# Edits to a nanobody against an Acinetobacter DUF305 protein

The target was a DUF305 domain-containing protein from Acinetobacter, possibly a single domain of it: MSEQQSATTSNSNDSSEFYSLSTRAYMELTSRMHADMQINYTGNADIDFMRGMIPHHQVVVDMAKVALKYGYDPEVRMLAKNMILAQDIDIKVINAWLKRHFL

The starting nanobody, numbered sequentially along its chain: QVQLQESGGGLVQAGGSLRLSCAASGSIVSLTSVDWDRQAPGKQRELVATILRSGITGYADSVKGRFTISRDNAKNTVYLQMNSLKPEDTAVYYCNAIEIDEDDDVTIYWGQGTQVTVSS

This is the structural model for those sequences.
Amino acid sequence: MSEQQSATTSNSNDSSEFYSLSTRAYMELTSRMHADMQINYTGNADIDFMRGMIPHHQVVVDMAKVALKYGYDPEVRMLAKNMILAQDIDIKVINAWLKRHFL
Amino acid sequence: QVQLQESGGGLVQAGGSLRLSCAASGSIVSLTSVDWDRQAPGKQRELVATILRSGITGYADSVKGRFTISRDNAKNTVYLQMNSLKPEDTAVYYCNAIEIDEDDDVTIYWGQGTQVTVSS
Repeated sequence: MSEQQSATTSNSNDSSEFYSLSTRAYMELTSRMHADMQINYTGNADIDFMRGMIPHHQVVVDMAKVALKYGYDPEVRMLAKNMILAQDIDIKVINAWLKRHFL
Repeated sequence: QVQLQESGGGLVQAGGSLRLSCAASGSIVSLTSVDWDRQAPGKQRELVATILRSGITGYADSVKGRFTISRDNAKNTVYLQMNSLKPEDTAVYYCNAIEIDEDDDVTIYWGQGTQVTVSS
């Protein structure tokens, strides 16, 4: 836990004991995604896009990890593996652009 | 670091059987899952079988009832038993393993492939 800002949006009761491990993982990711999308916008659309896309890509990777950890459907797993591989490429492009612009 | 080596491919007549092996250079107990994929010439790669650390398995409809994935932790090997083989099973078969550690870092280990050819 850490008592983060996201704790004000969660319902901390025993209902979580009825969820599967994968459902709990997806719910936790959804909560963290809301917090991670809170970036400080600069007014520059290019900078704000590149900075905002890092947490978006991380959420995609994290959801794919949950699918690979608990899922067994061949088509879903193949999609999840492909999504993880694709995100690495985009994150490298984004980070290189930010570095070149001293951001 | 885990290295994977496939073996057991070859030429077999329709209706026959083959057992593919995916031998790992390290322990497979900690792997989150191991998959068998295949790719026929001119076709997209498809996942045909998976086994999770929990022992849960999954199969593509095209192979369900004919293929069985299993693992032997003592030998650090995952097997794909392929029965009732059909010409449409002709492909290069790849094993790959997924490791997701306690920090949620994902590593995918890729095998190099073994050819399976099913003659009519």

Nothing was measured in a laboratory; all structures and effects on binding are a model's predictions.

1. The edit I to W at position 108, in the binder's CDR3, was computed to be favorable. The isoleucine had made no steady contact, whereas the tryptophan lay against the target's helical K81, I84 and L85. Its broad ring probably helped by covering aliphatic surface, including the lysine's hydrocarbon stem. Nearby, binder I98 reached target L68 and binder D104 formed a salt bridge with target K69. This design became the running best.

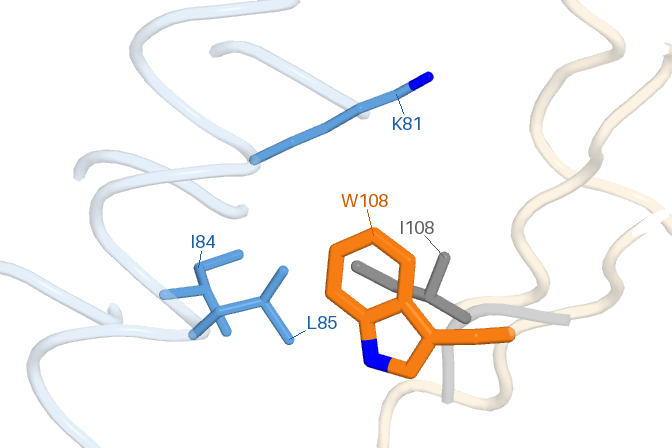
I to W at position 108 beside target K81, I84 and L85, with the old side chain gray, the new one orange and target residues blue. Here and below, any dashes link polar atoms that lie close in one sampled model; the text goes by what most predictions agree on, which may be fewer bonds.

2. With S to K at position 33, in CDR1, the design underperformed badly in silico. The serine had hydrogen-bonded to target R77, and the variant could not be placed with confidence. A long, positive side chain was probably ill suited to a site near the target's R77 and K81.

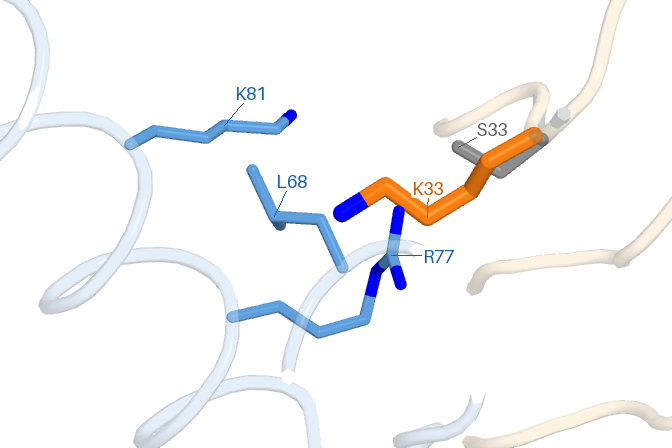
S to K at position 33, overlaid on the earlier pose, with target L68, R77 and K81.

3. This design combined I to N at position 56 and Y to I at position 59, both in CDR2, with V to L at position 106 in CDR3. It was predicted to bind more tightly. Each new residue kept its predecessor's partner: binder N56 rested on target Y72, I59 grazed target P74, and L106 lay on target K65. Binder L52 also gained contact with target G71 and Y72, but no single edit could be credited. All three were carried forward.

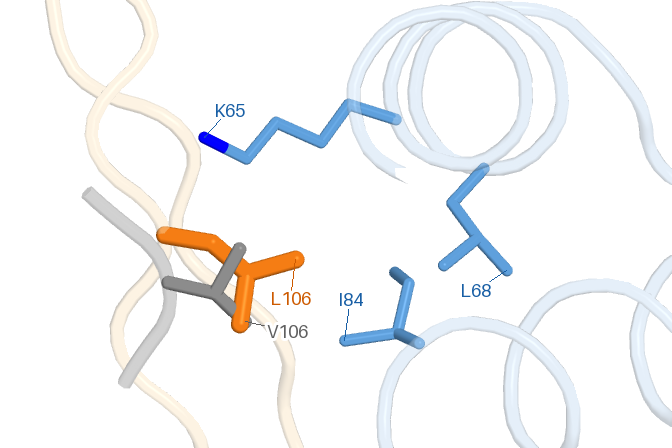
V to L at position 106, with target K65, L68 and I84.

4. The predicted effect of I to F at position 59, N to S at position 96 and W to Q at position 108 was negative. F59 remained peripheral. In CDR3, S96 lost the hydrogen bond to target K81, and Q108 only brushed that lysine and no longer covered target L85. The salt bridge from binder framework D37 to K81 also disappeared, suggesting a general loosening around this residue.

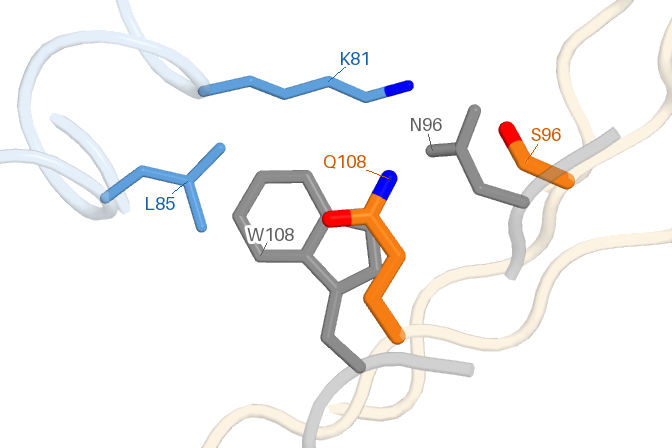
W to Q at position 108 and N to S at position 96, with target K81 and L85.

5. G to V at position 58, in CDR2, together with N to Y at position 96, gave a design far inferior by the score. No reliable pose emerged. The glycine had sat just off target Y72 and P74, and the asparagine had bonded to target K81. Either larger replacement could have crowded the interface.

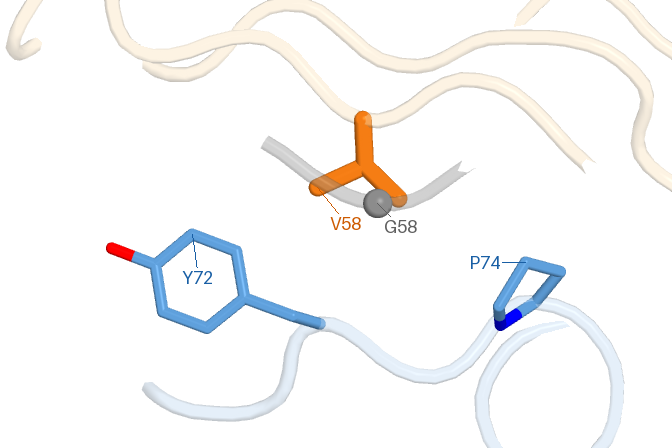
G to V at position 58, with target Y72 and P74.

6. Combining S to D at position 33, L to Y at position 52 in CDR2, and W to Y at position 108 was computed to be highly unfavorable. The original residues had engaged target R77, the Y70 to Y72 stretch, and K81 and L85, respectively. With the pose now uncertain, contacts could not show which edit was responsible.

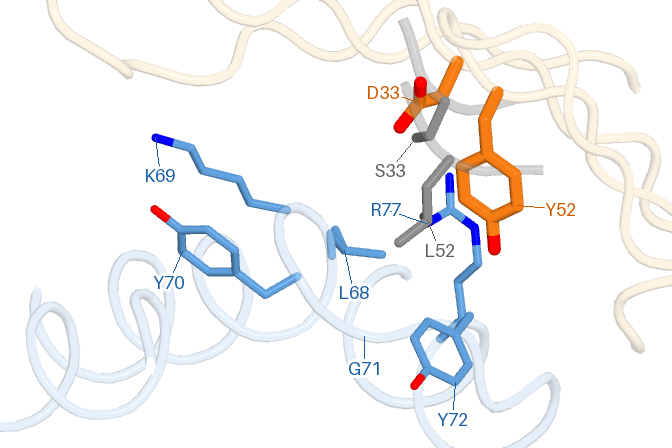
L to Y at position 52 and S to D at position 33, with target L68 through Y72 and R77.

7. The single edit G to E at position 58 was predicted to weaken binding. Glutamate pressed on target Y72 and P74, which glycine had only skirted, but binder T50 lost Y72 and binder L52 lost target Y70 and G71. The added side chain may have shifted CDR2 from its seat.

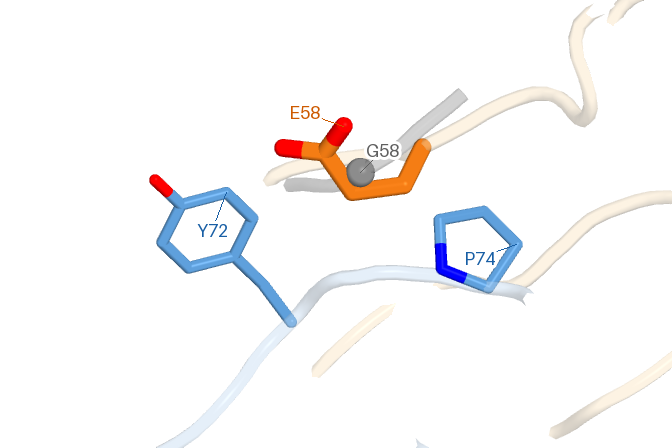
G to E at position 58, with target Y72 and P74.

8. S to N at position 33 and W to I at position 108 left the design about level in silico. N33 traded the hydrogen bond with target R77 for bonds to the backbone of target L68 and K69, while I108 again made no steady contact. The new bonds may have offset the missing ring, although the edits were not separated here. The running best was retained.

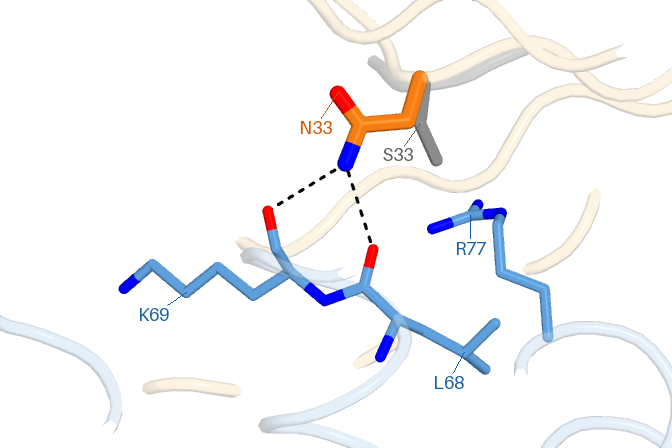
S to N at position 33, with target L68, K69 and R77.

9. A design with S to D at position 33, T to R at position 50 in CDR2, and I to D at position 100 in CDR3 was predicted to bind much more weakly. It had no dependable pose. Binder S33 and T50 had both hydrogen-bonded to target R77, and binder I100 had rested on target K65, L68 and K69. Aspartate might seem suited to such basic surroundings, but these edits also removed neutral hydroxyls and nonpolar packing, and put an arginine near R77.

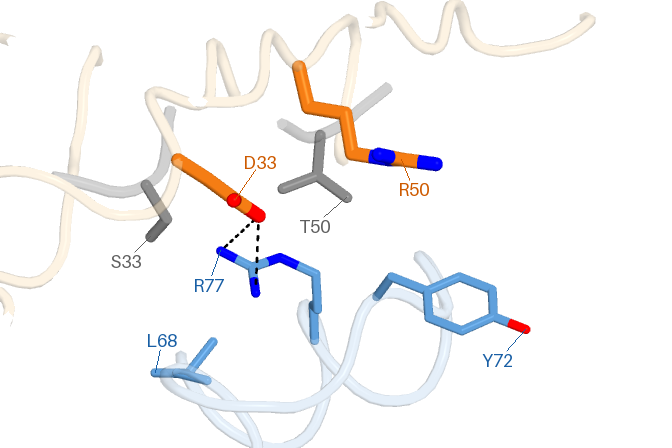
T to R at position 50 and S to D at position 33, with target L68, Y72 and R77.

10. For V to S at position 29, in CDR1, the predicted effect was negligible. Neither residue touched the target steadily, which probably explains the tolerance. The edit was not kept.

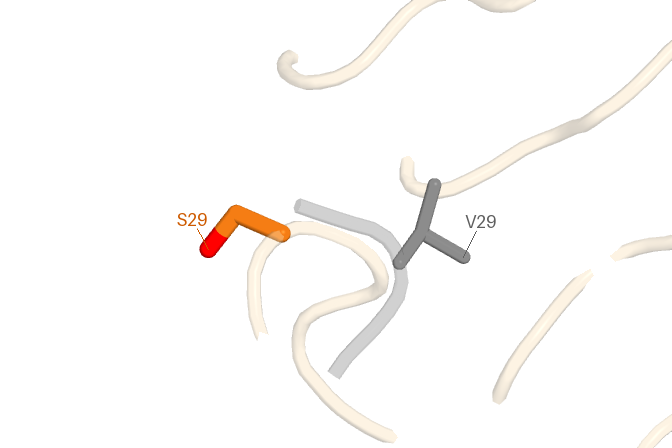
V to S at position 29, with no target residue near enough to draw.

11. Three CDR2 edits, T to R at position 50, L to P at position 52 and T to L at position 57, together underperformed severely in silico. R50 bonded to the backbone of target G71, but gave up threonine's hydrogen bond to target R77 and brought a like charge close to it. Neither P52 nor L57 held a steady contact. Repulsion was a plausible contributor, as was the backbone constraint imposed by proline.

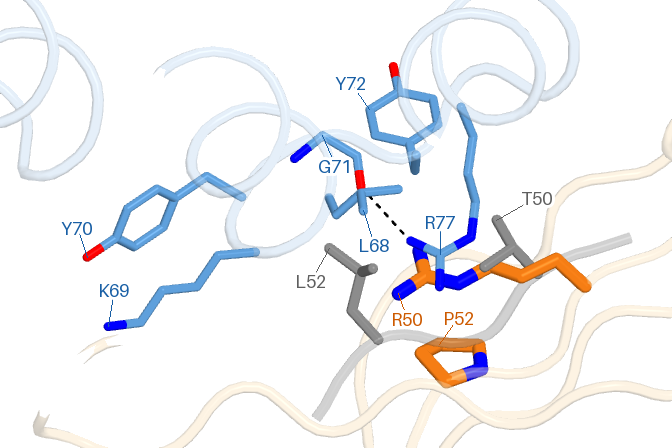
T to R at position 50 and L to P at position 52, with target L68 through Y72 and R77.

12. With L to I at position 52, I to T at position 100 and L to F at position 106, the design was about equal by the score. I52 still met target Y70 and Y72. T100 lost the packing on target K65, L68 and K69, while F106 kept K65 and added L68, perhaps in compensation. The running best stood.

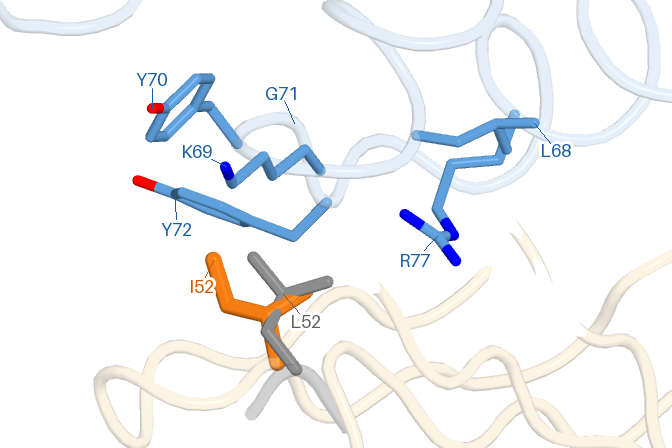
L to I at position 52, with target L68 through Y72 and R77.

13. The pairing of L to Y at position 52 with I to L at position 100 was computed to be strongly unfavorable. L100 kept much of isoleucine's packing. Y52 left target Y70 and Y72 and hydrogen-bonded to target R77 and the backbone of L68 and G71. Meanwhile, binder framework L47 lost R77 and binder T50 lost Y72, so the tyrosine may have made its bonds at its neighbors' expense.

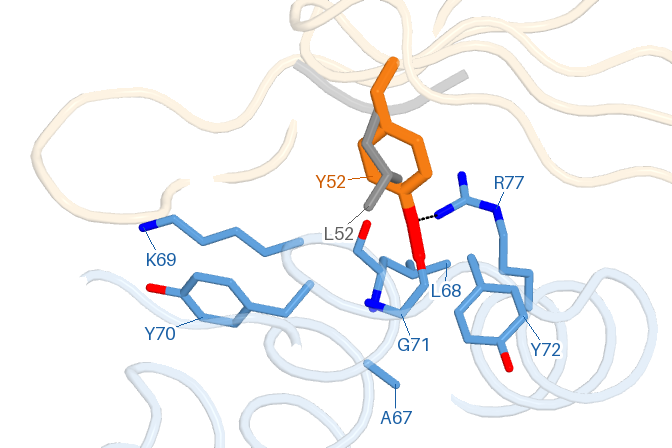
L to Y at position 52, with target A67 through Y72 and R77.

14. G to F at position 58 had a large negative predicted effect. The new ring met target Y72, but binder T50 lost that tyrosine, and framework R45 and L47 lost target M78 and R77, respectively. As with glutamate, a side chain here seemed to displace existing contacts.

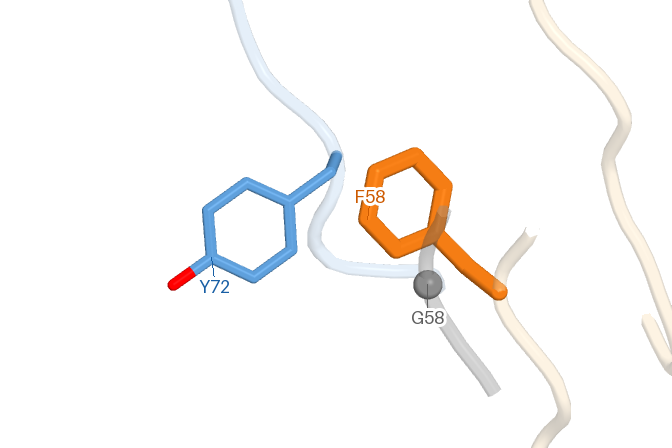
G to F at position 58, with target Y72.

15. The edit L to S at position 52 was computed to be essentially neutral. Serine made none of leucine's contacts with target Y70, G71 and Y72, implying that this packing contributed little. Its loss alone was therefore unlikely to explain the earlier setbacks. Leucine stayed in the running best.

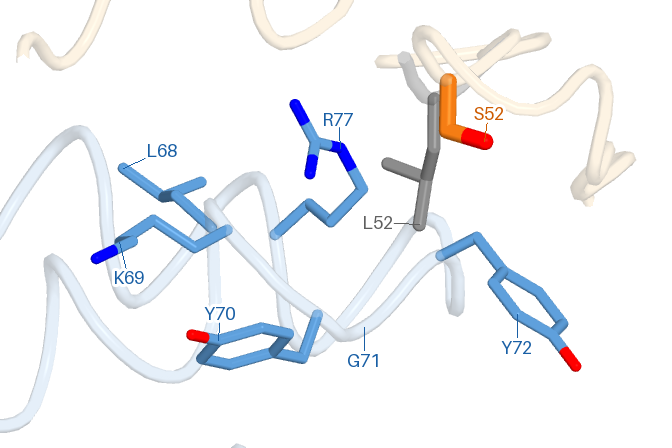
L to S at position 52, with target L68 through Y72 and R77.

16. With G to R at position 58, the design was markedly inferior by the score. Arginine lay on target Y72 and P74 and formed a salt bridge with target D73, yet binder R45 lost target M78 and binder L52 lost target Y70 and G71. Since acidic, aromatic and basic residues all fared worse than glycine, the constraint was probably space or backbone shape.

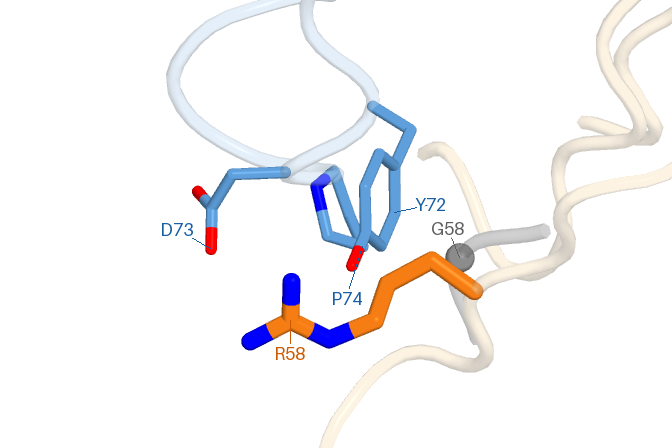
G to R at position 58, with target Y72, D73 and P74.

17. Two CDR3 edits, N to V at position 96 and D to W at position 104, outperformed the running best in silico. V96 gave up the hydrogen bond to target K81. W104 lost aspartate's salt bridge to target K69 but kept the backbone hydrogen bond to target K65 and spread across A25, K65, V66 and K69 on the target's helices. Burial of that surface may have outweighed the lost polar contacts, though neither edit was tried alone. Both were carried forward.

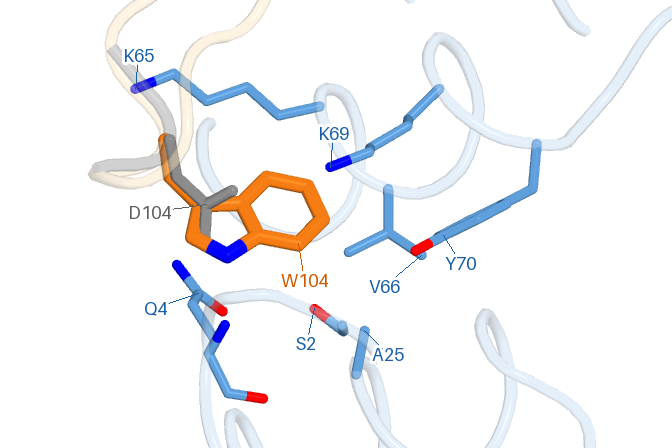
D to W at position 104, with target residues including A25, K65, V66 and K69.

18. L to E at position 52 with N to W at position 56 was predicted to bind far more weakly. E52 kept target Y72 but lost Y70, and W56 touched only Y72, as asparagine had. These small contact changes did not explain so large a decline.

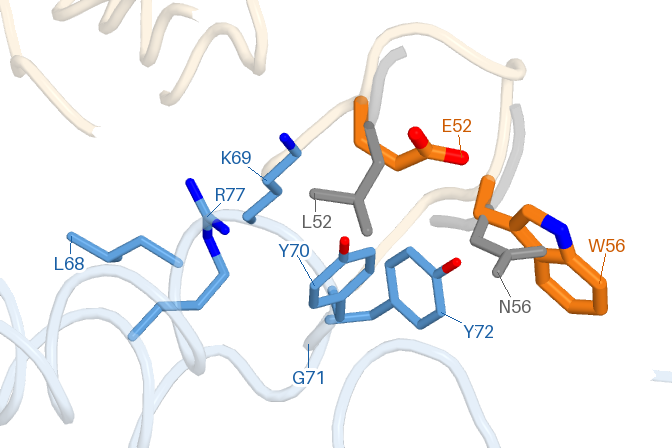
L to E at position 52 and N to W at position 56, with target L68 through Y72 and R77.

The best overall was design 17, which carried N56, I59, V96, W104, L106 and W108. It was far superior to the start by the score, and its interface was predicted with confidence.

Its sequence: QVQLQESGGGLVQAGGSLRLSCAASGSIVSLTSVDWDRQAPGKQRELVATILRSGNTGIADSVKGRFTISRDNAKNTVYLQMNSLKPEDTAVYYCVAIEIDEDWDLTWYWGQGTQVTVSS

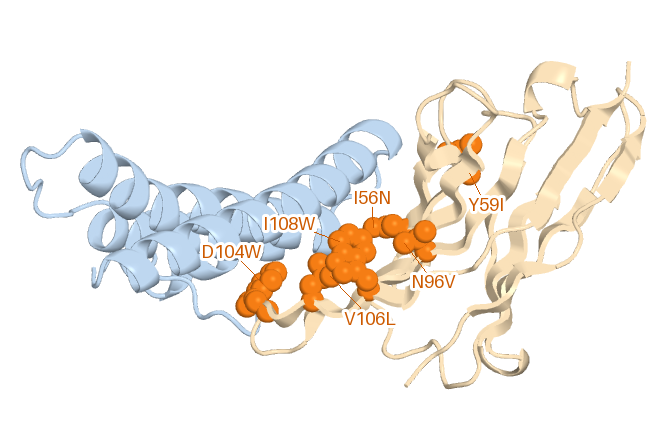
The final complex, with the target pale blue, the binder pale orange and side chains that differ from the start as orange spheres.

The predictions favored a polar center flanked by nonpolar packing. At the center, binder D35 paired with target R77 and K81, D37 paired with K81, and the small hydroxyl residues S33 and T50 bonded to R77. Binder R45, L47 and A60 covered the target's P74 and M78. The aspartates and these framework residues were never varied, so their importance was inferred from contacts alone.

On the CDR3 side, the predictions favored large hydrophobic residues: tryptophan at binder position 108 over target K81, I84 and L85, and, with the caveat that it arrived alongside V96, tryptophan at 104 over target A25, K65, V66 and K69. Aliphatic I98, I100 and L106 covered target L68 and the stems of K65 and K69.

Near target Y72 and P74, the predictions favored glycine at binder position 58, even over residues that added contacts. Position 52 accepted leucine, isoleucine or serine. The predictions argued against lysine at 33 and, less firmly because other edits accompanied them, against aspartate at 33, arginine at 50, and tyrosine, proline or glutamate at 52.